Q: The target is DNA polymerase subunit beta from Okeania sp. SIO2B3, possibly just one domain of it: MLREQQKVNLKVILAERLKISYSEIAEFCQRWNITELALFGSVLQEDFYPNSDVDILVVYEPYCQLTLSKLLHMQEELETKFGRAVDLVEKAMIKNPYRLSNILKTYQVIYAKQ

The starting binder is a nanobody: QVQLVESGGGSVQPGESLRLSCQASGRLSDLNYLAWYRQAPGKQRELVARIGSLGVTKYGDSAWGRFTISRDNTRNTVYLQMTSLNVEDTAVYYCNGILLDYDRDYTAEEYWGRGTQVTVSS

Folding the sequences together gives this model.
């Protein structure tokens, strides 16, 4: 029930809040060796405002080298596309297990490599 | 190379305001991110505020609603306007800049100022 309500909202979120298509997200993920990209936080909720950040969780290709400088490049590119601040986090870099668990309870995957 | 020099720090009482300035030696508009960080004794350095090249801002939890980051590219200066200061805001405040290189390897250059002390005490 709750997952189905979030799925309906996801198309609106991408089109209205982020002004980006699934194909643009897929192209971004393929270029950056991202195997999974998900939204979490306020972008999925009713209390999303014009100055709210967009929280994004990514999973990077195994054995590919991901650096903080590459994360900054990814973040700046997404901010340019969205016109909003982006909090881009890589799942394996999250050290606090309570933070990770809370994210995984409510996140919405918008790209997964097949 | 970019050099960043902070000024405007000092001692104030709780509830007062303070404006920090950071002068850049190169073109400020070339930096993809400009930020203020702070570090209190015995604590990790934390983000206070960040502004991107398109004017998009992000604030740390402790700064939300009280502090404002802005940039003036014609004066090569980034500012932090701080209001409603309290004792927990006592820290060294650092200016930070990031230049992203989108050519080979997607590298980044990070620049730090020397810091300016802010002390809030009654």
């Amino acid at each position: 029930m709750l997952r189905e309500q979030q799925k309906v909202n996801l198309k609106v979120i991408l089109a209205e809040r982020l002004k980006i298509s699934y194909s643009e997200i897929a192209e971004f993920c393929q270029r950056w060796n991202i195997t999974e990209l998900a939204l979490f936080g306020s972008v999925l909720q009713e209390d999303f405002y014009p100055n709210s950040d967009v929280d994004i969780l990514v999973v990077y290709e195994p054995y590919c080298q991901l650096t903080l400088s590459k994360l900054l490049h990814m973040q700046e590119e997404l901010e340019t596309k969205f016109g909003r601040a982006v909090d881009l986090v890589e799942k394996a870099m999250i050290k606090n297990p309570y933070r990770l668990s809370n994210i995984l309870k409510t996140y919405q995957v918008i790209y997964a490599k097949q | 190379q970019v050099q960043l020099v902070e000024s405007g720090g000092g001692s104030v009482q709780p509830g007062e305001s303070l404006r920090l300035s950071c002068q850049a030696s190169g073109r400020l508009s070339d930096l993809n991110y400009l930020a203020w960080y702070r570090q209190a004794p015995g604590k990790q350095r934390e983000l206070v505020a960040r502004i991107g090249s398109l004017g998009v801002t992000k604030y740390g939890d402790s700064a939300w609603g009280r502090f404002t980051i802005s940039r003036d590219n014609t004066r090569n200066t980034v500012y932090l306007q701080m209001t409603s200061l309290n004792v927990e805001d006592t820290a060294v405040y650092y200016c930070n800049g990031i230049l992203l290189d989108y050519d080979r390897d997607y590298t980044a250059e990070e620049y730090w100022g020397r810091g300016t002390q802010v002390t809030v005490s009654s």

Where do they meet?

A: The binder's CDR3 lies along a target helix, around Ser69, Leu72 and His73. Tyr33 in CDR1 and Arg50 in CDR2 both reach target Glu79, while other CDR2 residues meet target loops around Asp53 and Arg84. Numbering is sequential along each chain, with no antibody scheme. All structures and effects here are computed predictions, and real binding may differ.

Q: If Tyr106Trp were the only change to the binder, would binding remain the same?

A: Yes, it is predicted to stay about the same. Either ring at this CDR3 position rests against target Trp32 and His73, and the backbone hydrogen bond to His73 persists. The starting design remains the reference, the best so far, on which each variant is built.

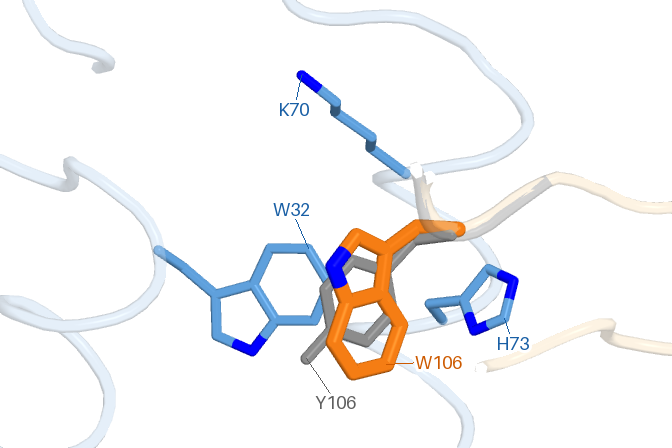
Tyr106Trp with target Trp32, Lys70 and His73, the old side chain in gray, the new in orange and target residues in blue. Only one of the repeated predictions is pictured each time, with dashes for its possible hydrogen bonds; the text follows the consensus of the predictions, so the two can differ.

Q: Tell me plainly whether Ile98His helps or harms binding.

A: Neither, really, in the prediction. Histidine touches target Leu72 from CDR3 just as isoleucine does, and its polar ring finds no hydrogen bond partner on the target. Ile98 stays.

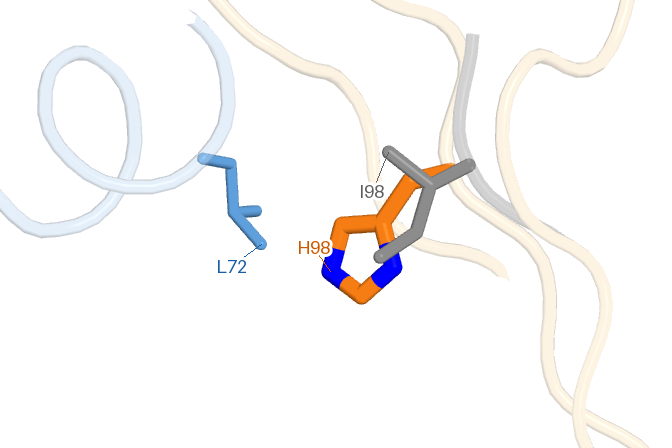
Ile98His beside target Leu72.

Q: Would Asn32Phe with Tyr106Leu help or hurt the interaction?

A: The pair is predicted to hurt and is dropped. In the reference, binder Asn32 in CDR1 only grazes target Glu76, while binder Tyr106 lies against target Trp32 and His73. The variant cannot be placed reliably, so contacts do not explain the loss, and neither change can be blamed alone.

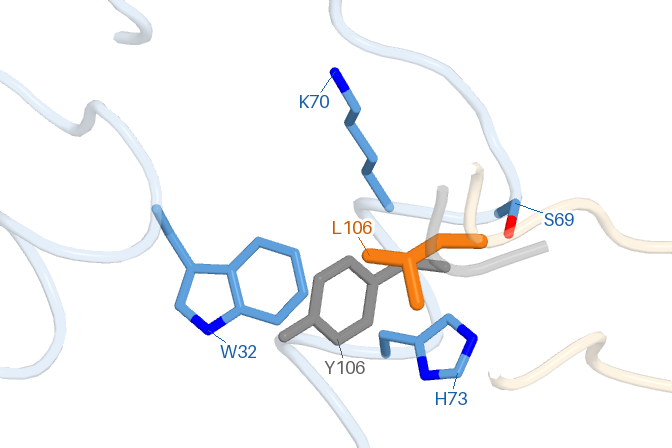
Tyr106Leu with target Trp32, Ser69, Lys70 and His73.

Q: If Ala108Ser were the only difference from the reference, would binding remain the same?

A: No, it is expected to increase. Alanine in CDR3 simply touches target Ser69, whereas serine keeps that contact and adds a hydrogen bond. A small hydroxyl meeting a polar neighbor probably explains the gain. This variant becomes the reference.

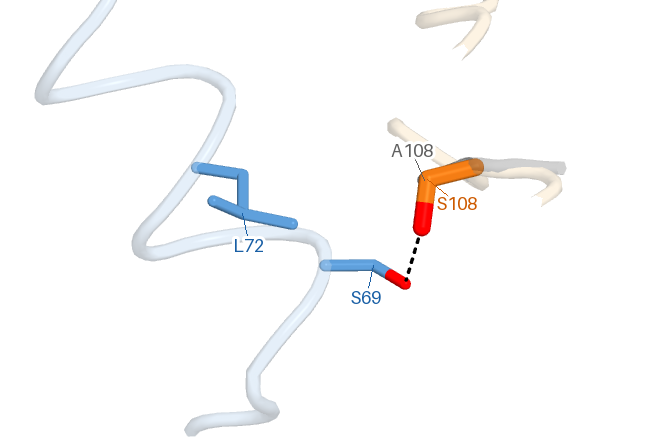
Ala108Ser with target Ser69 and Leu72.

Q: Plainly, does Tyr33Leu with Thr107Asp help or harm?

A: It harms predicted binding, so neither is kept. Binder Tyr33 hydrogen bonds to target Gln75, Glu79 and the backbone of Glu76; leucine has no hydroxyl and only brushes target Leu72 and Glu76. Binder Tyr102 also loses its bond to target Glu76. In CDR3, Asp107 retains threonine's backbone bond to target His73, so position 33 is the likelier cause, though it is not isolated.

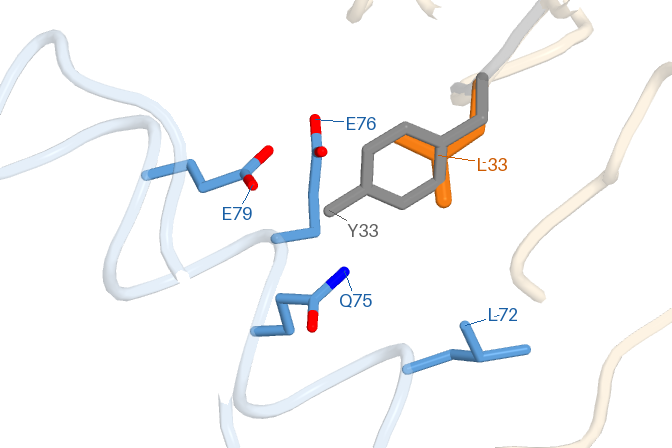
Tyr33Leu with target Leu72, Gln75, Glu76 and Glu79.

Q: Would Tyr106Phe help or hurt?

A: Neither, really, as modelled. Phenylalanine preserves the packing with target Trp32 and His73 and the backbone bond to His73, suggesting that the hydroxyl contributes little here. The reference keeps tyrosine.

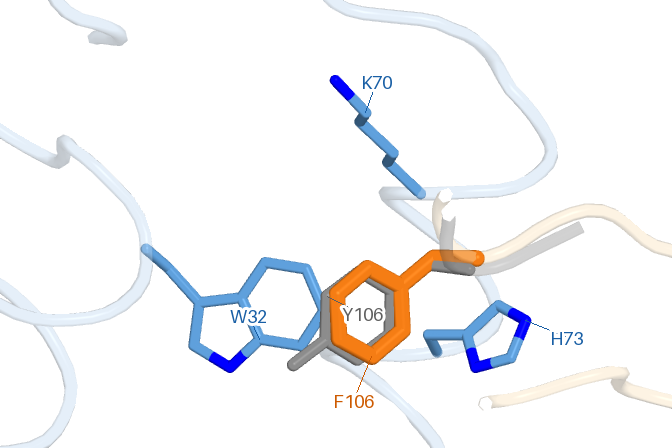
Tyr106Phe with target Trp32, Lys70 and His73.

Q: With Val56Tyr as the only difference, would binding stay the same?

A: No, predicted binding falls sharply, and the change is dropped. Valine in CDR2 sits against target Gly83, Arg84 and Ala85. Tyrosine reaches target Glu79 and hydrogen bonds to the backbone of Gly83 and Arg84, while binder Asn32 gains a bond to target Glu76. But target Glu79 loses its hydrogen bond and packing with binder Tyr33 and its salt bridge with binder Arg50. The bulky ring seems to shift the binder, costing more than the new bonds repay.

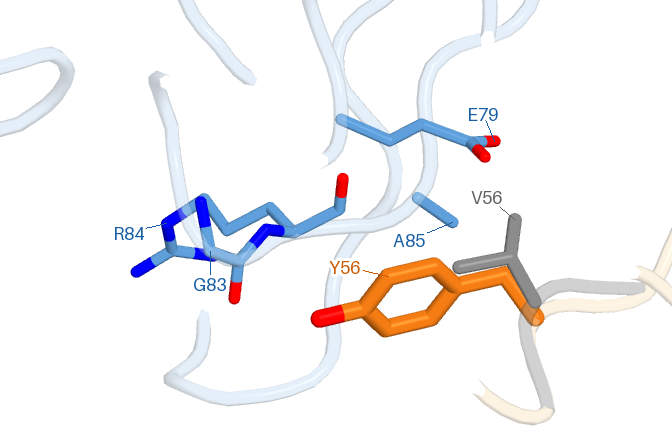
Val56Tyr with target Glu79, Gly83, Arg84 and Ala85, the old binder laid onto the new pose.

Q: Tell me whether Tyr102Trp helps or harms.

A: Neither, by the prediction, so the reference stands. Tyrosine in CDR3 touches target His73 and hydrogen bonds to Glu76. Tryptophan gives up that bond but spans target Trp32 and His73, possibly an even trade.

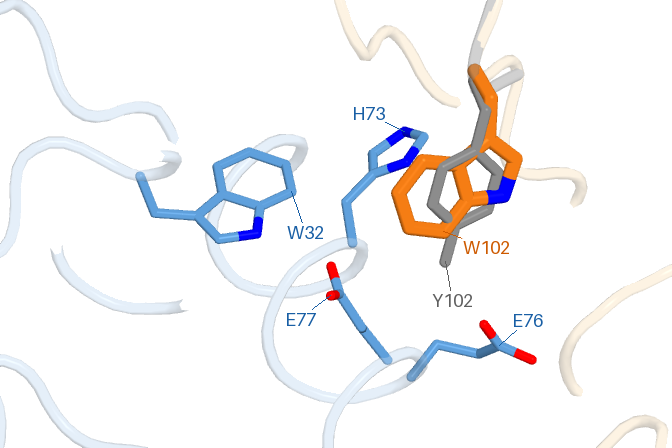
Tyr102Trp with target Trp32, His73, Glu76 and Glu77.

Q: Would Tyr33Phe together with Arg50Asn help or hurt?

A: It is expected to hurt badly, and both are discarded. The pair removes the hydroxyl and the positive charge that engage target Glu79 in the reference. That is a plausible cause, but there is no dependable structure for this variant, and the two effects cannot be separated.

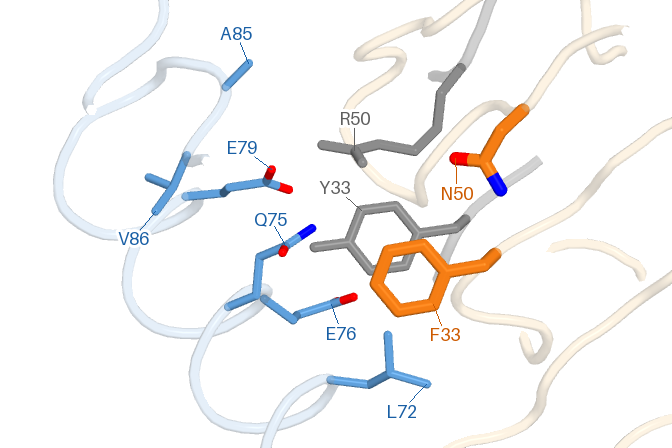
Tyr33Phe and Arg50Asn with target Leu72, Gln75, Glu76, Glu79, Ala85 and Val86.

Q: If Leu54Gln and Val56Ile were the only differences, would binding remain the same?

A: No, it is predicted to increase. In CDR2, glutamine rests on target Thr80 as leucine does. Isoleucine keeps valine's contacts with target Gly83, Arg84 and Ala85 and, being a carbon larger, also reaches Glu79. Fuller packing may contribute, but the credit belongs to the pair, and both enter the reference.

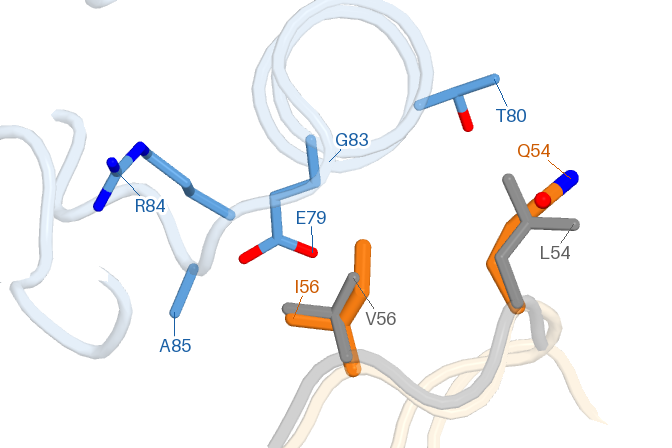
Val56Ile and Leu54Gln with target Glu79, Thr80, Gly83, Arg84 and Ala85.

Q: In plain terms, does Ile56Tyr help or harm?

A: Neither, really, as computed, so Ile56 stays. Tyrosine covers the same target residues. Binder Arg50 gains a hydrogen bond to the backbone of target Val86, while binder Tyr106 loses its backbone bond to target His73. This variant differs from the earlier Tyr56 variant only by binder Gln54, suggesting that this neighbor influences whether the ring fits.

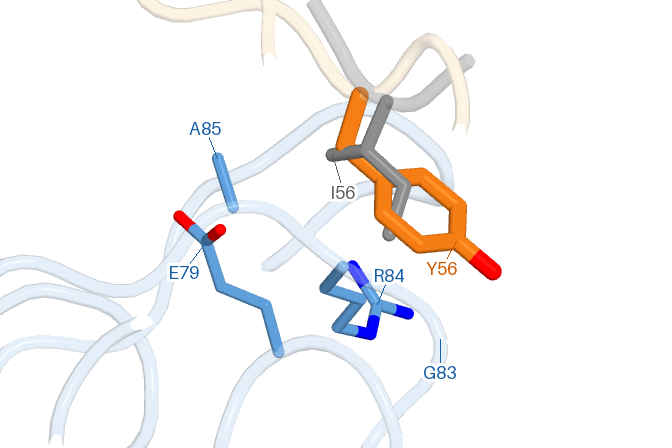
Ile56Tyr with target Glu79, Gly83, Arg84 and Ala85.

Q: Would Tyr102Leu help or hurt the interaction?

A: Neither; predicted binding is about level, and tyrosine stays. Leucine still touches target His73 but cannot make the bond to Glu76. Since tryptophan also does without it, that bond looks dispensable.

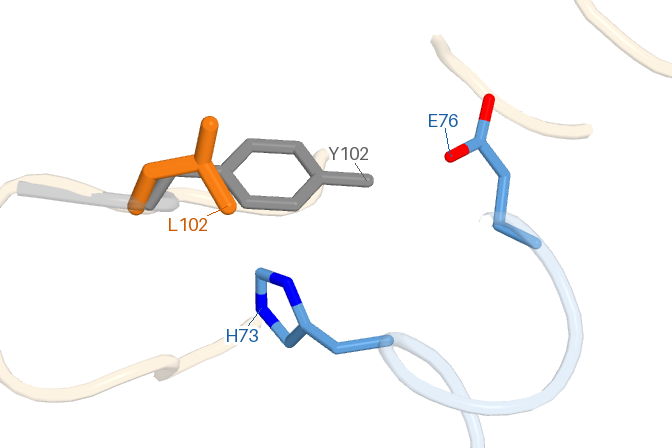
Tyr102Leu with target His73 and Glu76.

Q: Would binding remain the same with Leu100His alone?

A: No, it is expected to decrease, so leucine stays. This CDR3 leucine nestles against target Leu72, His73 and Glu76. Histidine keeps the first two contacts and swaps the third for a hydrogen bond, while binder Ser108 loses its bond to target Ser69. The new polar contact apparently fails to cover those losses.

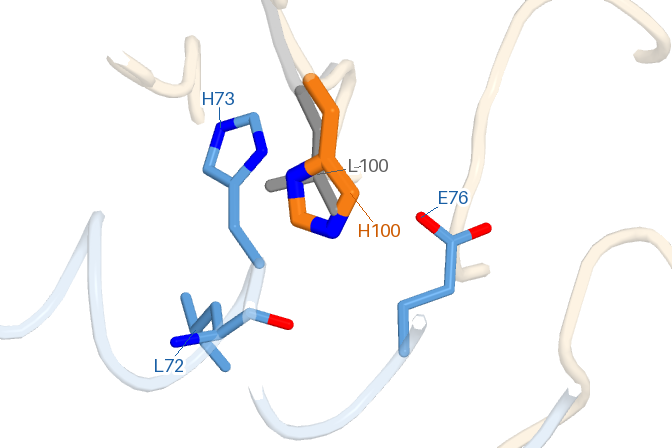
Leu100His with target Leu72, His73 and Glu76.

Q: Tell me plainly whether Ile56Lys with Thr107Val helps or harms.

A: It harms predicted binding greatly, and neither is kept. In the reference, binder Ile56 lies against the target loop carrying Arg84, and the backbone of binder Thr107 bonds to target His73. Lysine might be repelled by that arginine, but the variant's placement is too uncertain to show this or to clear the valine.

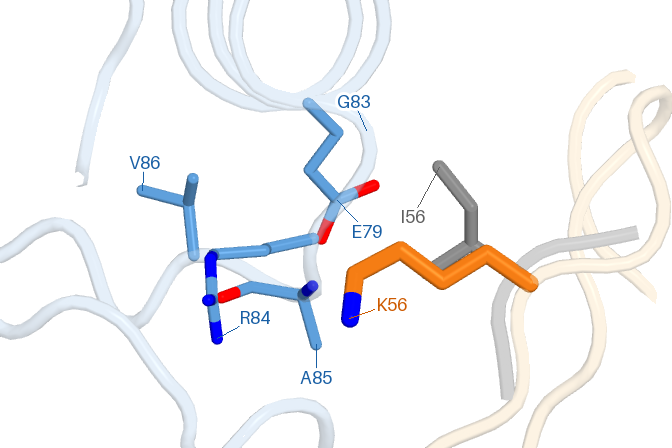
Ile56Lys with target Glu79, Gly83, Arg84, Ala85 and Val86, the variant laid onto the earlier design's pose.

Q: Would Asp101Leu help or hurt?

A: It is predicted to help, and the variant becomes the reference. Aspartate in CDR3 scarcely reaches target His73, whereas leucine's backbone hydrogen bonds to it. Meanwhile, binder Tyr102 loses its bond to target Glu76, and binder Tyr106 its backbone bond to target His73. These contacts do not clearly explain the gain; removing a negative charge near an acidic helix may play a part.

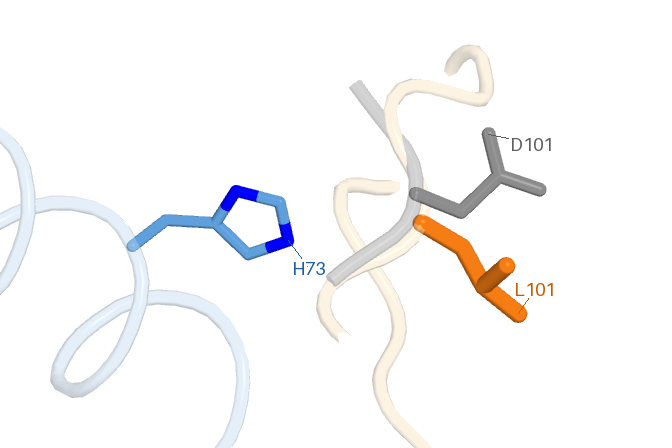
Asp101Leu beside target His73.

Q: If Tyr33Phe and Ile56Tyr were the only differences, would binding remain the same?

A: No, it is predicted to decrease, so both are dropped. Binder Phe33 touches target Leu72 and Glu76 without tyrosine's hydrogen bonds. Binder Tyr56 adds bonds to the backbone of target Gly83 and Arg84, and binder Asn32 adds one to target Glu76. However, the salt bridges from binder Arg50 to target Glu79 and binder Lys58 to target Asp53 vanish, and binder Gln54 leaves target Thr80. This resembles the Val56Tyr rearrangement, though either change could contribute.

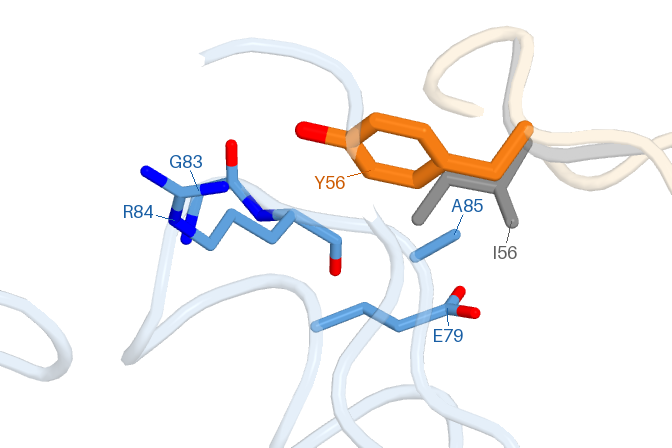
Ile56Tyr with target Glu79, Gly83, Arg84 and Ala85, the old binder laid onto the new pose.

Q: Which design comes out best overall?

A: The one carrying Leu54Gln, Val56Ile, Asp101Leu and Ala108Ser: QVQLVESGGGSVQPGESLRLSCQASGRLSDLNYLAWYRQAPGKQRELVARIGSQGITKYGDSAWGRFTISRDNTRNTVYLQMTSLNVEDTAVYYCNGILLLYDRDYTSEEYWGRGTQVTVSS

It is predicted to bind far better than the starting design, and its interface is modelled with confidence.

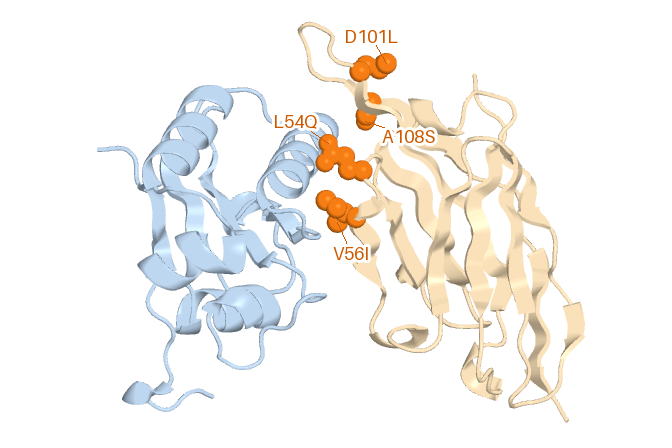
The final complex, with the target pale blue, the binder pale orange and side chains that differ from the start as orange spheres.

Q: What does this target want from a binder?

A: The predictions favor a polar anchor around target Glu79, with binder Tyr33 supplying a ring and hydroxyl and binder Arg50 a positive charge. Every variant that removes or disrupts those contacts fares worse, although neither residue is changed alone. In the best design, binder Lys58 also forms salt bridges with target Asp53 and Asp87, but no variant replaces it.

In CDR2, the predictions favor a medium, branched hydrophobic residue, Ile56, paired with Gln54. In CDR3, they favor nonpolar Leu100 against the target helix, leucine over aspartate at 101, and a small hydroxyl at 108 facing target Ser69. There is more freedom at binder positions 98 and 102, and tyrosine, phenylalanine or tryptophan serves at 106.

They argue against stripping the hydroxyl from binder Tyr33, placing histidine at 100, or using the pairs Asn32Phe with Tyr106Leu and Ile56Lys with Thr107Val. Tyrosine at binder position 56 is neutral at best. Extra hydrogen bonds are not expected to pay when they come at the cost of the anchor on target Glu79.